# Side-chain recognition between a minibinder and a peptidase

Target sequence (a peptidase, or possibly one domain of it): MWLNESENELRRDLQSVASDLRWSAVELLRIAEQLRLAGNDVDAHAALRLCDLFQGDEQRLAGYAEEVKAKAISRKPHDPPENDKPRRTGA

Starting minibinder, 82 residues: SLRKRILRLIIESMLEGAKDFSPEIVRVVQRFPRRILDRLADDDDDDDDDDDDDDDDDIDELFRDVRRAQRALIDALKAKRS

Predicted structure:
């Protein structure tokens, strides 16, 4: 499968954001335990809920990445046209 | 734009999750995401005439601001632990 430069940038951004969401989710789990140990059960539960929301957002980003791939696939299953990389002057 | 959709999704998750925190934390956690959401809504009306040039820098700045908002939220919660 071949992606053009704009699609590659989008993929890189999706990966960067997904990585950030995963890191934040890990930090939220640690914070929730610290809050629970401090007796702050309300905020510990909220941190766990936010961790869940971030994990769902990561799954949605995977769906967006599939949309990008689906557009690239529908262009040409034979030869991925790199957006006029071989100029059309031949025709 | 898809990048704006992604940024809005993250911001809305922060705002939705923040509702479960205690009131003092809700104010702190929602302040940055609310500001960023306002910028996204301001740019969200229509972009059919804008092709490319200014949106790249603005989107990159928004992207960094969203990541800062996530970190600020984490730091605010750390300050409340004990």
């Amino acid at each position: 499968m071949w992606l053009n430069e704009s699609e590659n940038e989008l993929r890189r951004d999706l990966q960067s954001v997904a990585s950030d969401l995963r890191w934040s989710a890990v930090e939220l789990l640690r914070i929730a335990e610290q809050l629970r140990l401090a007796g702050n059960d309300v905020d510990a539960h909220a941190a766990l809920r936010l961790c869940d929301l971030f994990q769902g957002d990561e799954q949605r980003l995977a769906g967006y990445a599939e949309e990008v791939k689906a557009k690239a696939i529908s262009r040409k299953p034979h030869d991925p046209p790199e957006n006029d990389k071989p100029r059309r002057t031949g025709a | 734009s898809l990048r704006k959709r992604i940024l809005r999704l993250i911001i809305e998750s922060m705002l939705e999750g923040a509702k479960d925190f205690s009131p003092e934390i809700v104010r702190v956690v929602q302040r940055f995401p609310r500001r960023i959401l306002d910028r996204l809504a301001d740019d969200d009306d229509d972009d059919d005439d804008d092709d490319d040039d200014d949106d790249d820098d603005d989107i990159d700045e928004l992207f960094r601001d969203v990541r800062r908002a996530q970190r600020a939220l984490i730091d605010a919660l750390k300050a409340k632990r004990s």

## The site

The site was a largely helical surface on which hydrophobic target residues, including L14, V17, L21, L50, F54 and L61, lay among charged ones such as D13, E27, D43 and D57. The binder met it mainly with helix 1, helix 4 and the loop after helix 1. All structures and binding outcomes described here were computed rather than measured. Each mutant was compared with the parent sequence, the best design up to that point.

## Helices 1 and 4

The first mutant combined R3E, L9A and L77M in the binder and was expected to be a much weaker binder. No reliable complex emerged from the modelling. In the parent sequence, R3 had formed a salt bridge with target D13, L9 had rested against target D57 and R60, and L77 against target I31. Placing an acid opposite D13 and shortening a packing residue were both plausible costs, but their effects could not be separated.

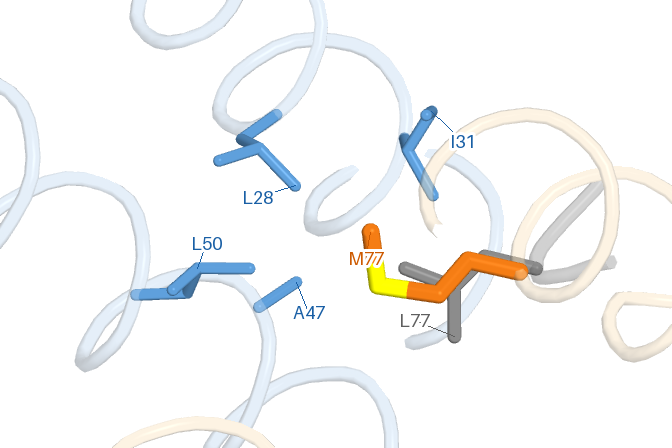
Binder change L77M near target L28, I31, A47 and L50, with the old side chain gray, the new one orange and target residues blue. Each close-up shows one of several predicted models, with close polar atoms joined by dashes; the discussion ignores those that don't recur across predictions.

With I6F, I10Q and F21Q together, computed binding fell steeply, again without a dependable structure. Binder I6 had touched target L14, V17, L61 and Y64, I10 had covered V17 and L21, and F21 had lain across D43, A46, A47 and L50. Glutamine's polar amide would probably be a poor partner for these mostly nonpolar patches.

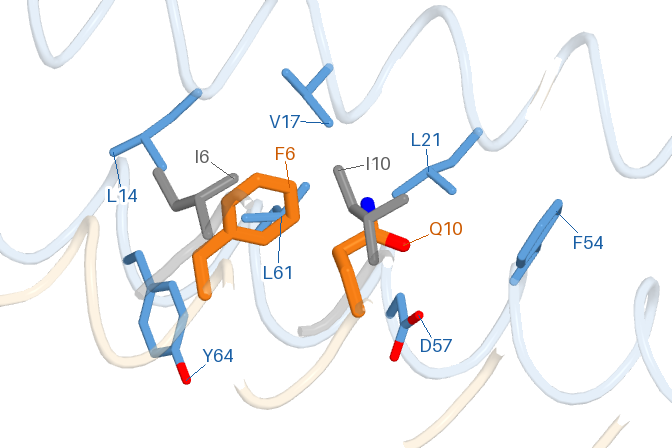
Binder changes I6F and I10Q, with target L14, V17, L21, L61 and Y64.

A mutant carrying D57R, K78R and R81A was predicted to bind more tightly and became the parent sequence. Binder position 57 had no persistent target contact with either residue. R78 preserved the lysine's salt bridge to target E27 but left I31, while A81 retained the contact with target Q34 and added L35. A small nonpolar residue may have suited this edge, although no single change could be credited.

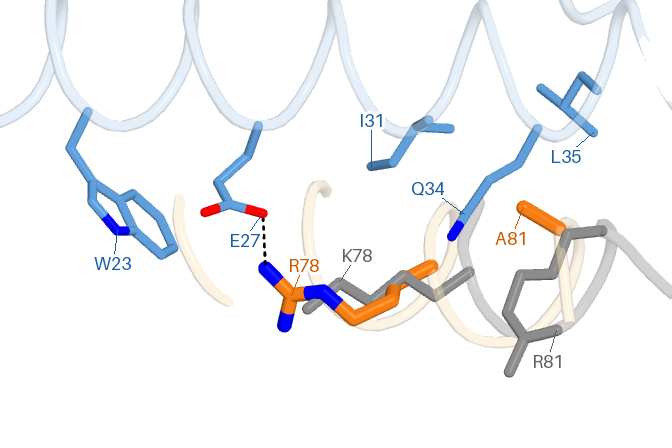
Binder changes R81A and K78R, with target E27, I31, Q34 and L35.

The combination I10W, G17L and R78V was computed to be strongly unfavorable. Binder W10 met the same target residues as isoleucine, V17 and L21. L17 pressed against target R49, L50 and L53, where glycine had only grazed the surface, and V78 exchanged the E27 salt bridge for contact with I31. Crowding along helix 1 or the lost charge pair could have outweighed the added packing.

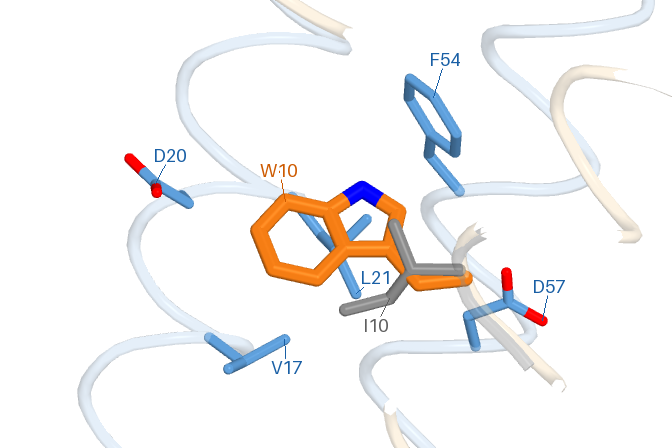
Binder change I10W, with target V17, L21 and F54.

L9I, D60R and F63M together raised computed binding, and all three were carried forward. Binder I9 lay against target D57 and R60, as leucine had. The binder's new R60 formed a salt bridge with target D13, where aspartate had made no lasting contact, and position 63 shifted from target V17 to D13. Binder R67 also gained a hydrogen bond to target S16. Reversing a charge near an acidic residue offered a reasonable explanation, though that change was never tested alone.

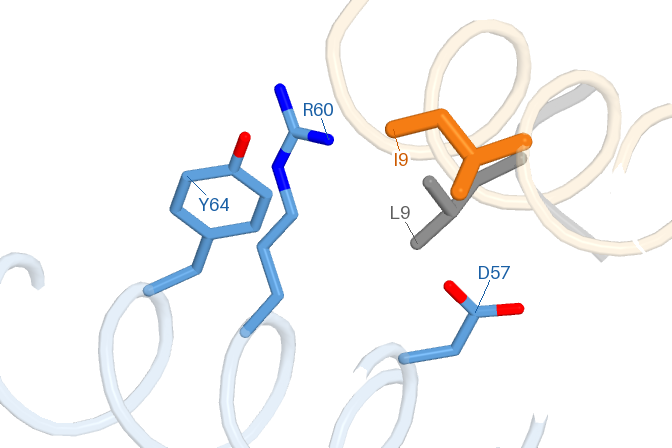
Binder change L9I, with target D57, R60 and Y64.

## The N-terminal end and the central patch

The mutant with L2F, F21I and Q70E was far less likely to bind, by the model. Binder F2 still touched target L10 and Y64, and E70 kept the hydrogen bond to target S24 and the contact with F54. I21, however, reached only target A46, one of the phenylalanine's four partners. That shrunken footprint was the clearest structural loss, though a new negative charge near target D20 might also have contributed.

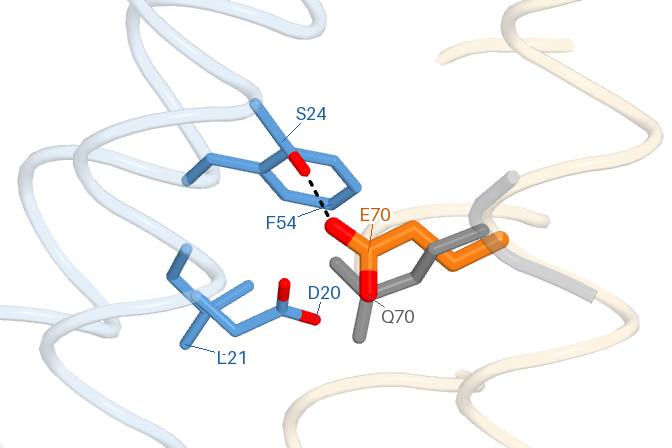
Binder change Q70E, with target D20, L21, S24 and F54.

I6F, M14W and K80L gave a mutant expected to be a weaker binder. The two aromatic residues kept their predecessors' partners: target L14, L61 and Y64 for position 6, and F54 for position 14. L80 gave up the lysine's salt bridge with target D43. Meanwhile, binder L2 lost target L10 and Y64, and R3 lost its salt bridge to D13, suggesting that extra bulk had displaced the start of helix 1.

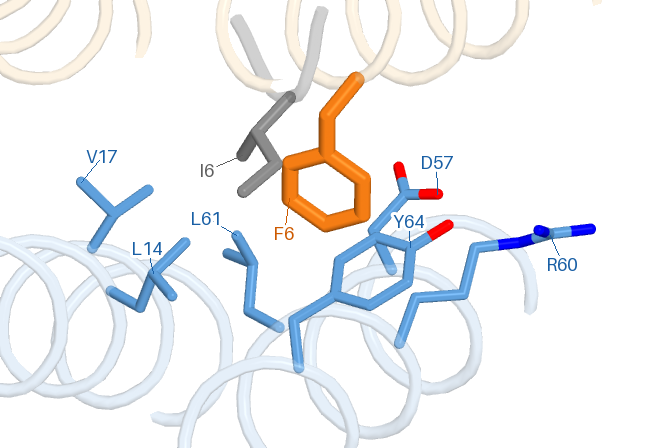
Binder change I6F, with target L14, L61 and Y64.

Q70I alone lowered computed binding. Binder Q70 had both touched target F54 and hydrogen-bonded to S24, whereas isoleucine kept only the F54 contact. It apparently surrendered a polar interaction without gaining anything in exchange.

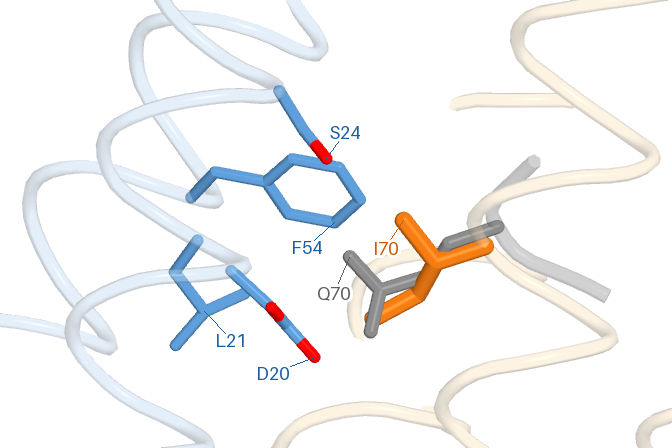
Binder change Q70I, with target S24 and F54.

The R3Y mutant was predicted to bind more weakly. Tyrosine retained the arginine's contacts with target L10 and D13 and added L14, but a neutral hydrogen bond replaced the salt bridge to D13. Binder L2 also lost target L10. Beside this aspartate, positive charge seemed to be worth more than extra aromatic surface.

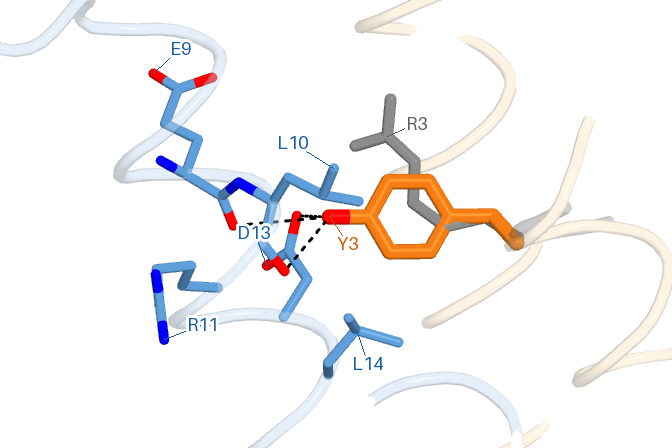
Binder change R3Y, with target L10, D13 and L14.

I6A was computed to be favorable, and this mutant became the parent sequence. Isoleucine had touched target L14, L61 and Y64, while alanine reached only L61. Its neighbors took up the other two, with binder L2 gaining L14 and R5 gaining Y64. The smaller side chain may have let the helix settle better, showing why a residue should be judged together with its surroundings.

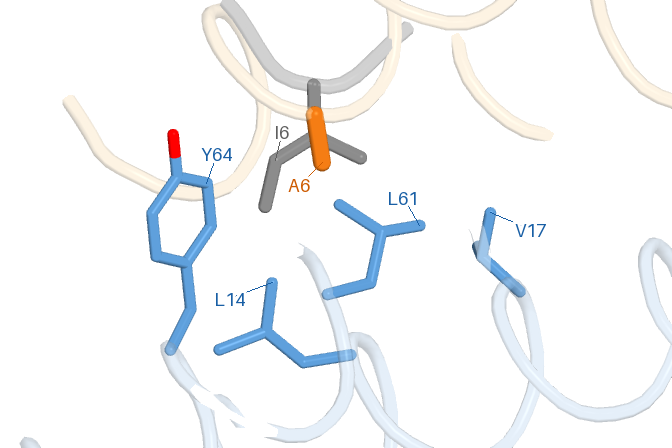
Binder change I6A, with target L14, L61 and Y64.

## The loop and the neighboring helices

F21L by itself made computed binding drop sharply. Like isoleucine earlier, leucine at binder position 21 touched target A46 but missed D43, A47 and L50. New contacts from binder E16 to target L53 and from binder L73 to target L50 did not compensate. Hydrophobicity alone appeared insufficient here, probably because spanning the patch required the breadth of the ring.

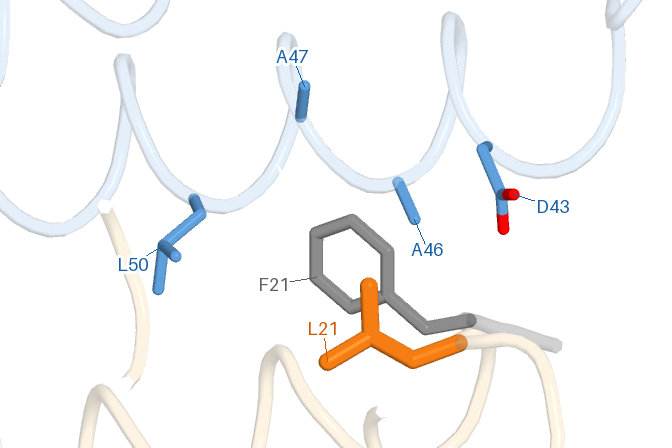
Binder change F21L, with target D43, A46, A47 and L50.

Q70L left predicted binding essentially unchanged and was not retained. In this parent sequence, binder Q70 hydrogen-bonded to target S24 and the backbone of target D20. Leucine lost both bonds but lay against target D20, L21 and F54. That broader packing, which isoleucine had not achieved, may have offset the loss, although several contacts elsewhere shifted too.

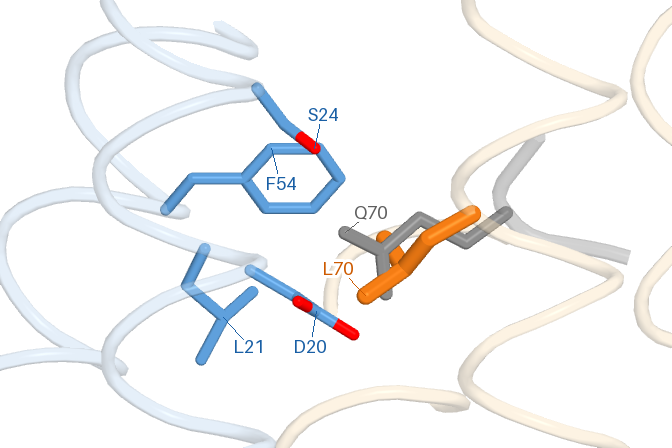
Binder change Q70L, with target D20, L21, S24 and F54.

The S22R mutant was less likely to bind, by the model. Binder S22 had held target D43 through both a backbone and a side-chain hydrogen bond. Arginine kept the backbone bond, but its side chain merely leaned on D43 without forming a salt bridge, and binder F21 lost target L50. The geometry of a short hydrogen-bonding group seemed to matter more than an opposite charge.

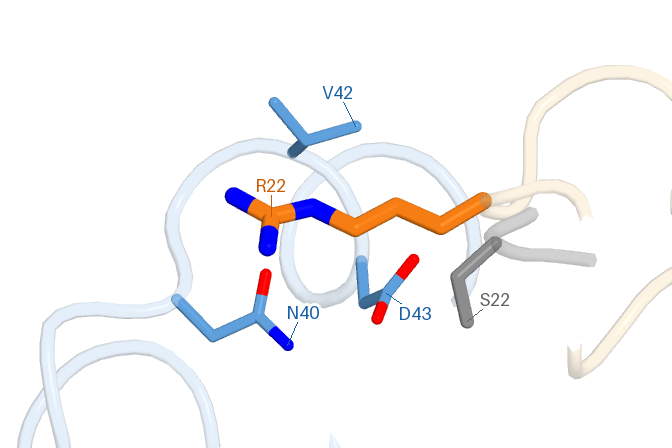
Binder change S22R, with target N40, V42 and D43.

S13T, S22N and A81K together were predicted to weaken binding. Binder T13 kept the hydrogen bond to target D57 and the contacts with L53 and F54, and N22 kept both bonds to target D43. K81 moved from target L35 to Q34. Farther away, binder Q70 lost target F54 and its bond to the D20 backbone. A small shift of helix 4 was possible, but the contacts did not identify the responsible change.

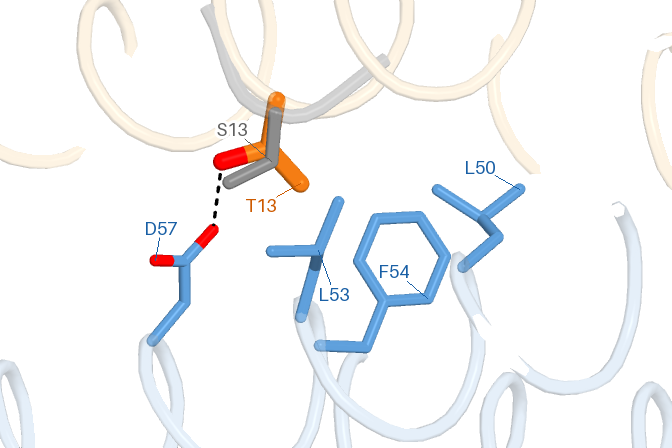
Binder change S13T, with target L53, F54 and D57.

With S22T alone, computed binding stayed about level, and the parent sequence was kept. Threonine preserved both hydrogen bonds to target D43 and added a contact with V42. Its hydroxyl apparently did the same job as serine's, while the extra methyl group brought no clear benefit.

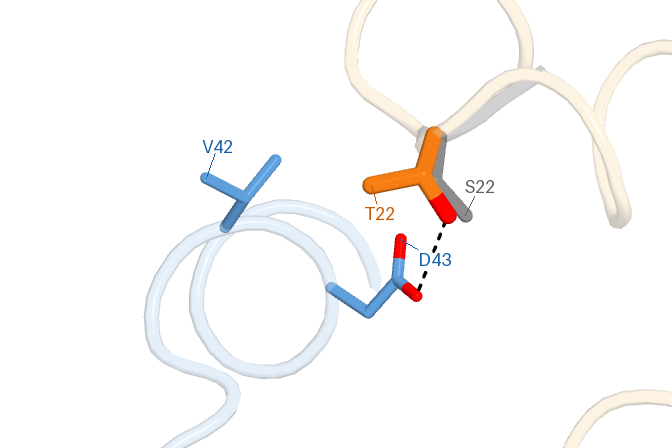
Binder change S22T, with target V42 and D43.

A mutant with A6L, S13Y and R78H was expected to be a far weaker binder. Binder L6 added target Y64 to its L61 contact, but L2 lost target L10 and L14, and R3 lost its salt bridge to D13, resembling the mutant with F6. Y13 forfeited the hydrogen bond to target D57 and the contact with F54. H78 made a hydrogen bond to target E27 in place of a salt bridge. Crowding and poorer polar pairing may both have played a part.

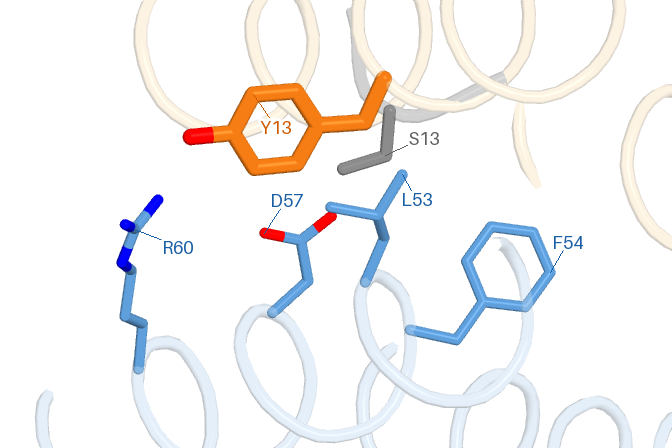
Binder change S13Y, with target L53, F54 and D57.

I10Y, F21R and I74K were computed to be highly unfavorable together, and the model could not place the binder with confidence. Binder I10 had covered target V17 and L21, F21 the patch around A46 and L50, and I74 target S24 and L28. Each change brought a polar or charged group to a largely nonpolar contact, a likely cost that could not be apportioned among them.

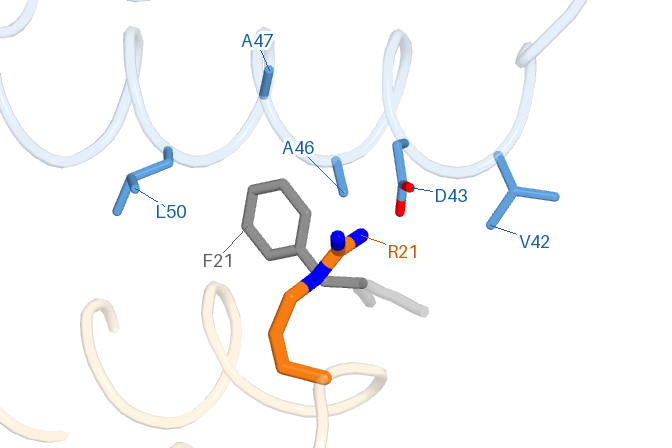
Binder change F21R, with the mutant laid onto the earlier design's pose beside target D43, A46, A47 and L50.

## The resulting interface

The best design carried I6A, L9I, D57R, D60R, F63M, K78R and R81A. It was predicted to bind far more tightly than the starting design, and its interface was modelled with confidence.

Its sequence was: SLRKRALRIIIESMLEGAKDFSPEIVRVVQRFPRRILDRLADDDDDDDDDDDDDDDRDIRELMRDVRRAQRALIDALRAKAS

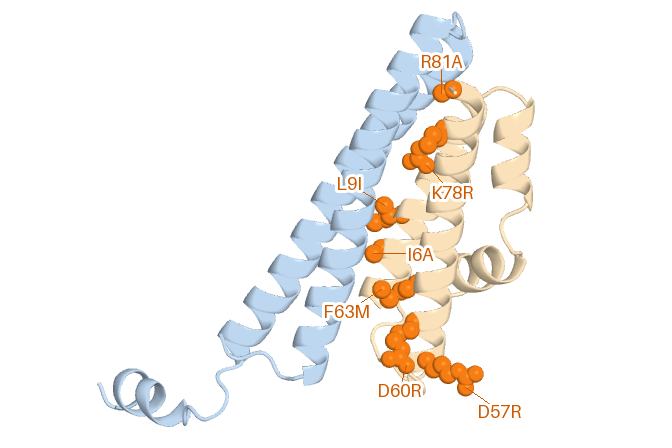
The whole final complex, with the target pale blue, the binder pale orange and side chains that differ from the start as orange spheres.

## What the target asked of a binder

The predictions favored a broad aromatic ring at binder position 21, spanning target D43, A46, A47 and L50, with a small hydroxyl residue at position 22 to hydrogen-bond to D43. On helix 1, they favored arginine at position 3 opposite target D13 and alanine at position 6, where its neighbors could reach target L14 and Y64. At position 70, they accepted either glutamine's hydrogen bonds or leucine's packing around target L21 and F54.

Other preferences rested only on combined changes. The favored design had isoleucine at positions 9, 10 and 74, serine at 13 bonded to target D57, glycine at 17, and alanine at 81 against target L35. Basic residues at 78 and 80 paired with target E27 and D43.

The predictions argued against aliphatic replacements for binder F21, arginine at 22, isoleucine at 70 and giving up the charge at 3. Less directly, they disfavored bulk along the contact face of helix 1 and polar groups over the target's hydrophobic patches.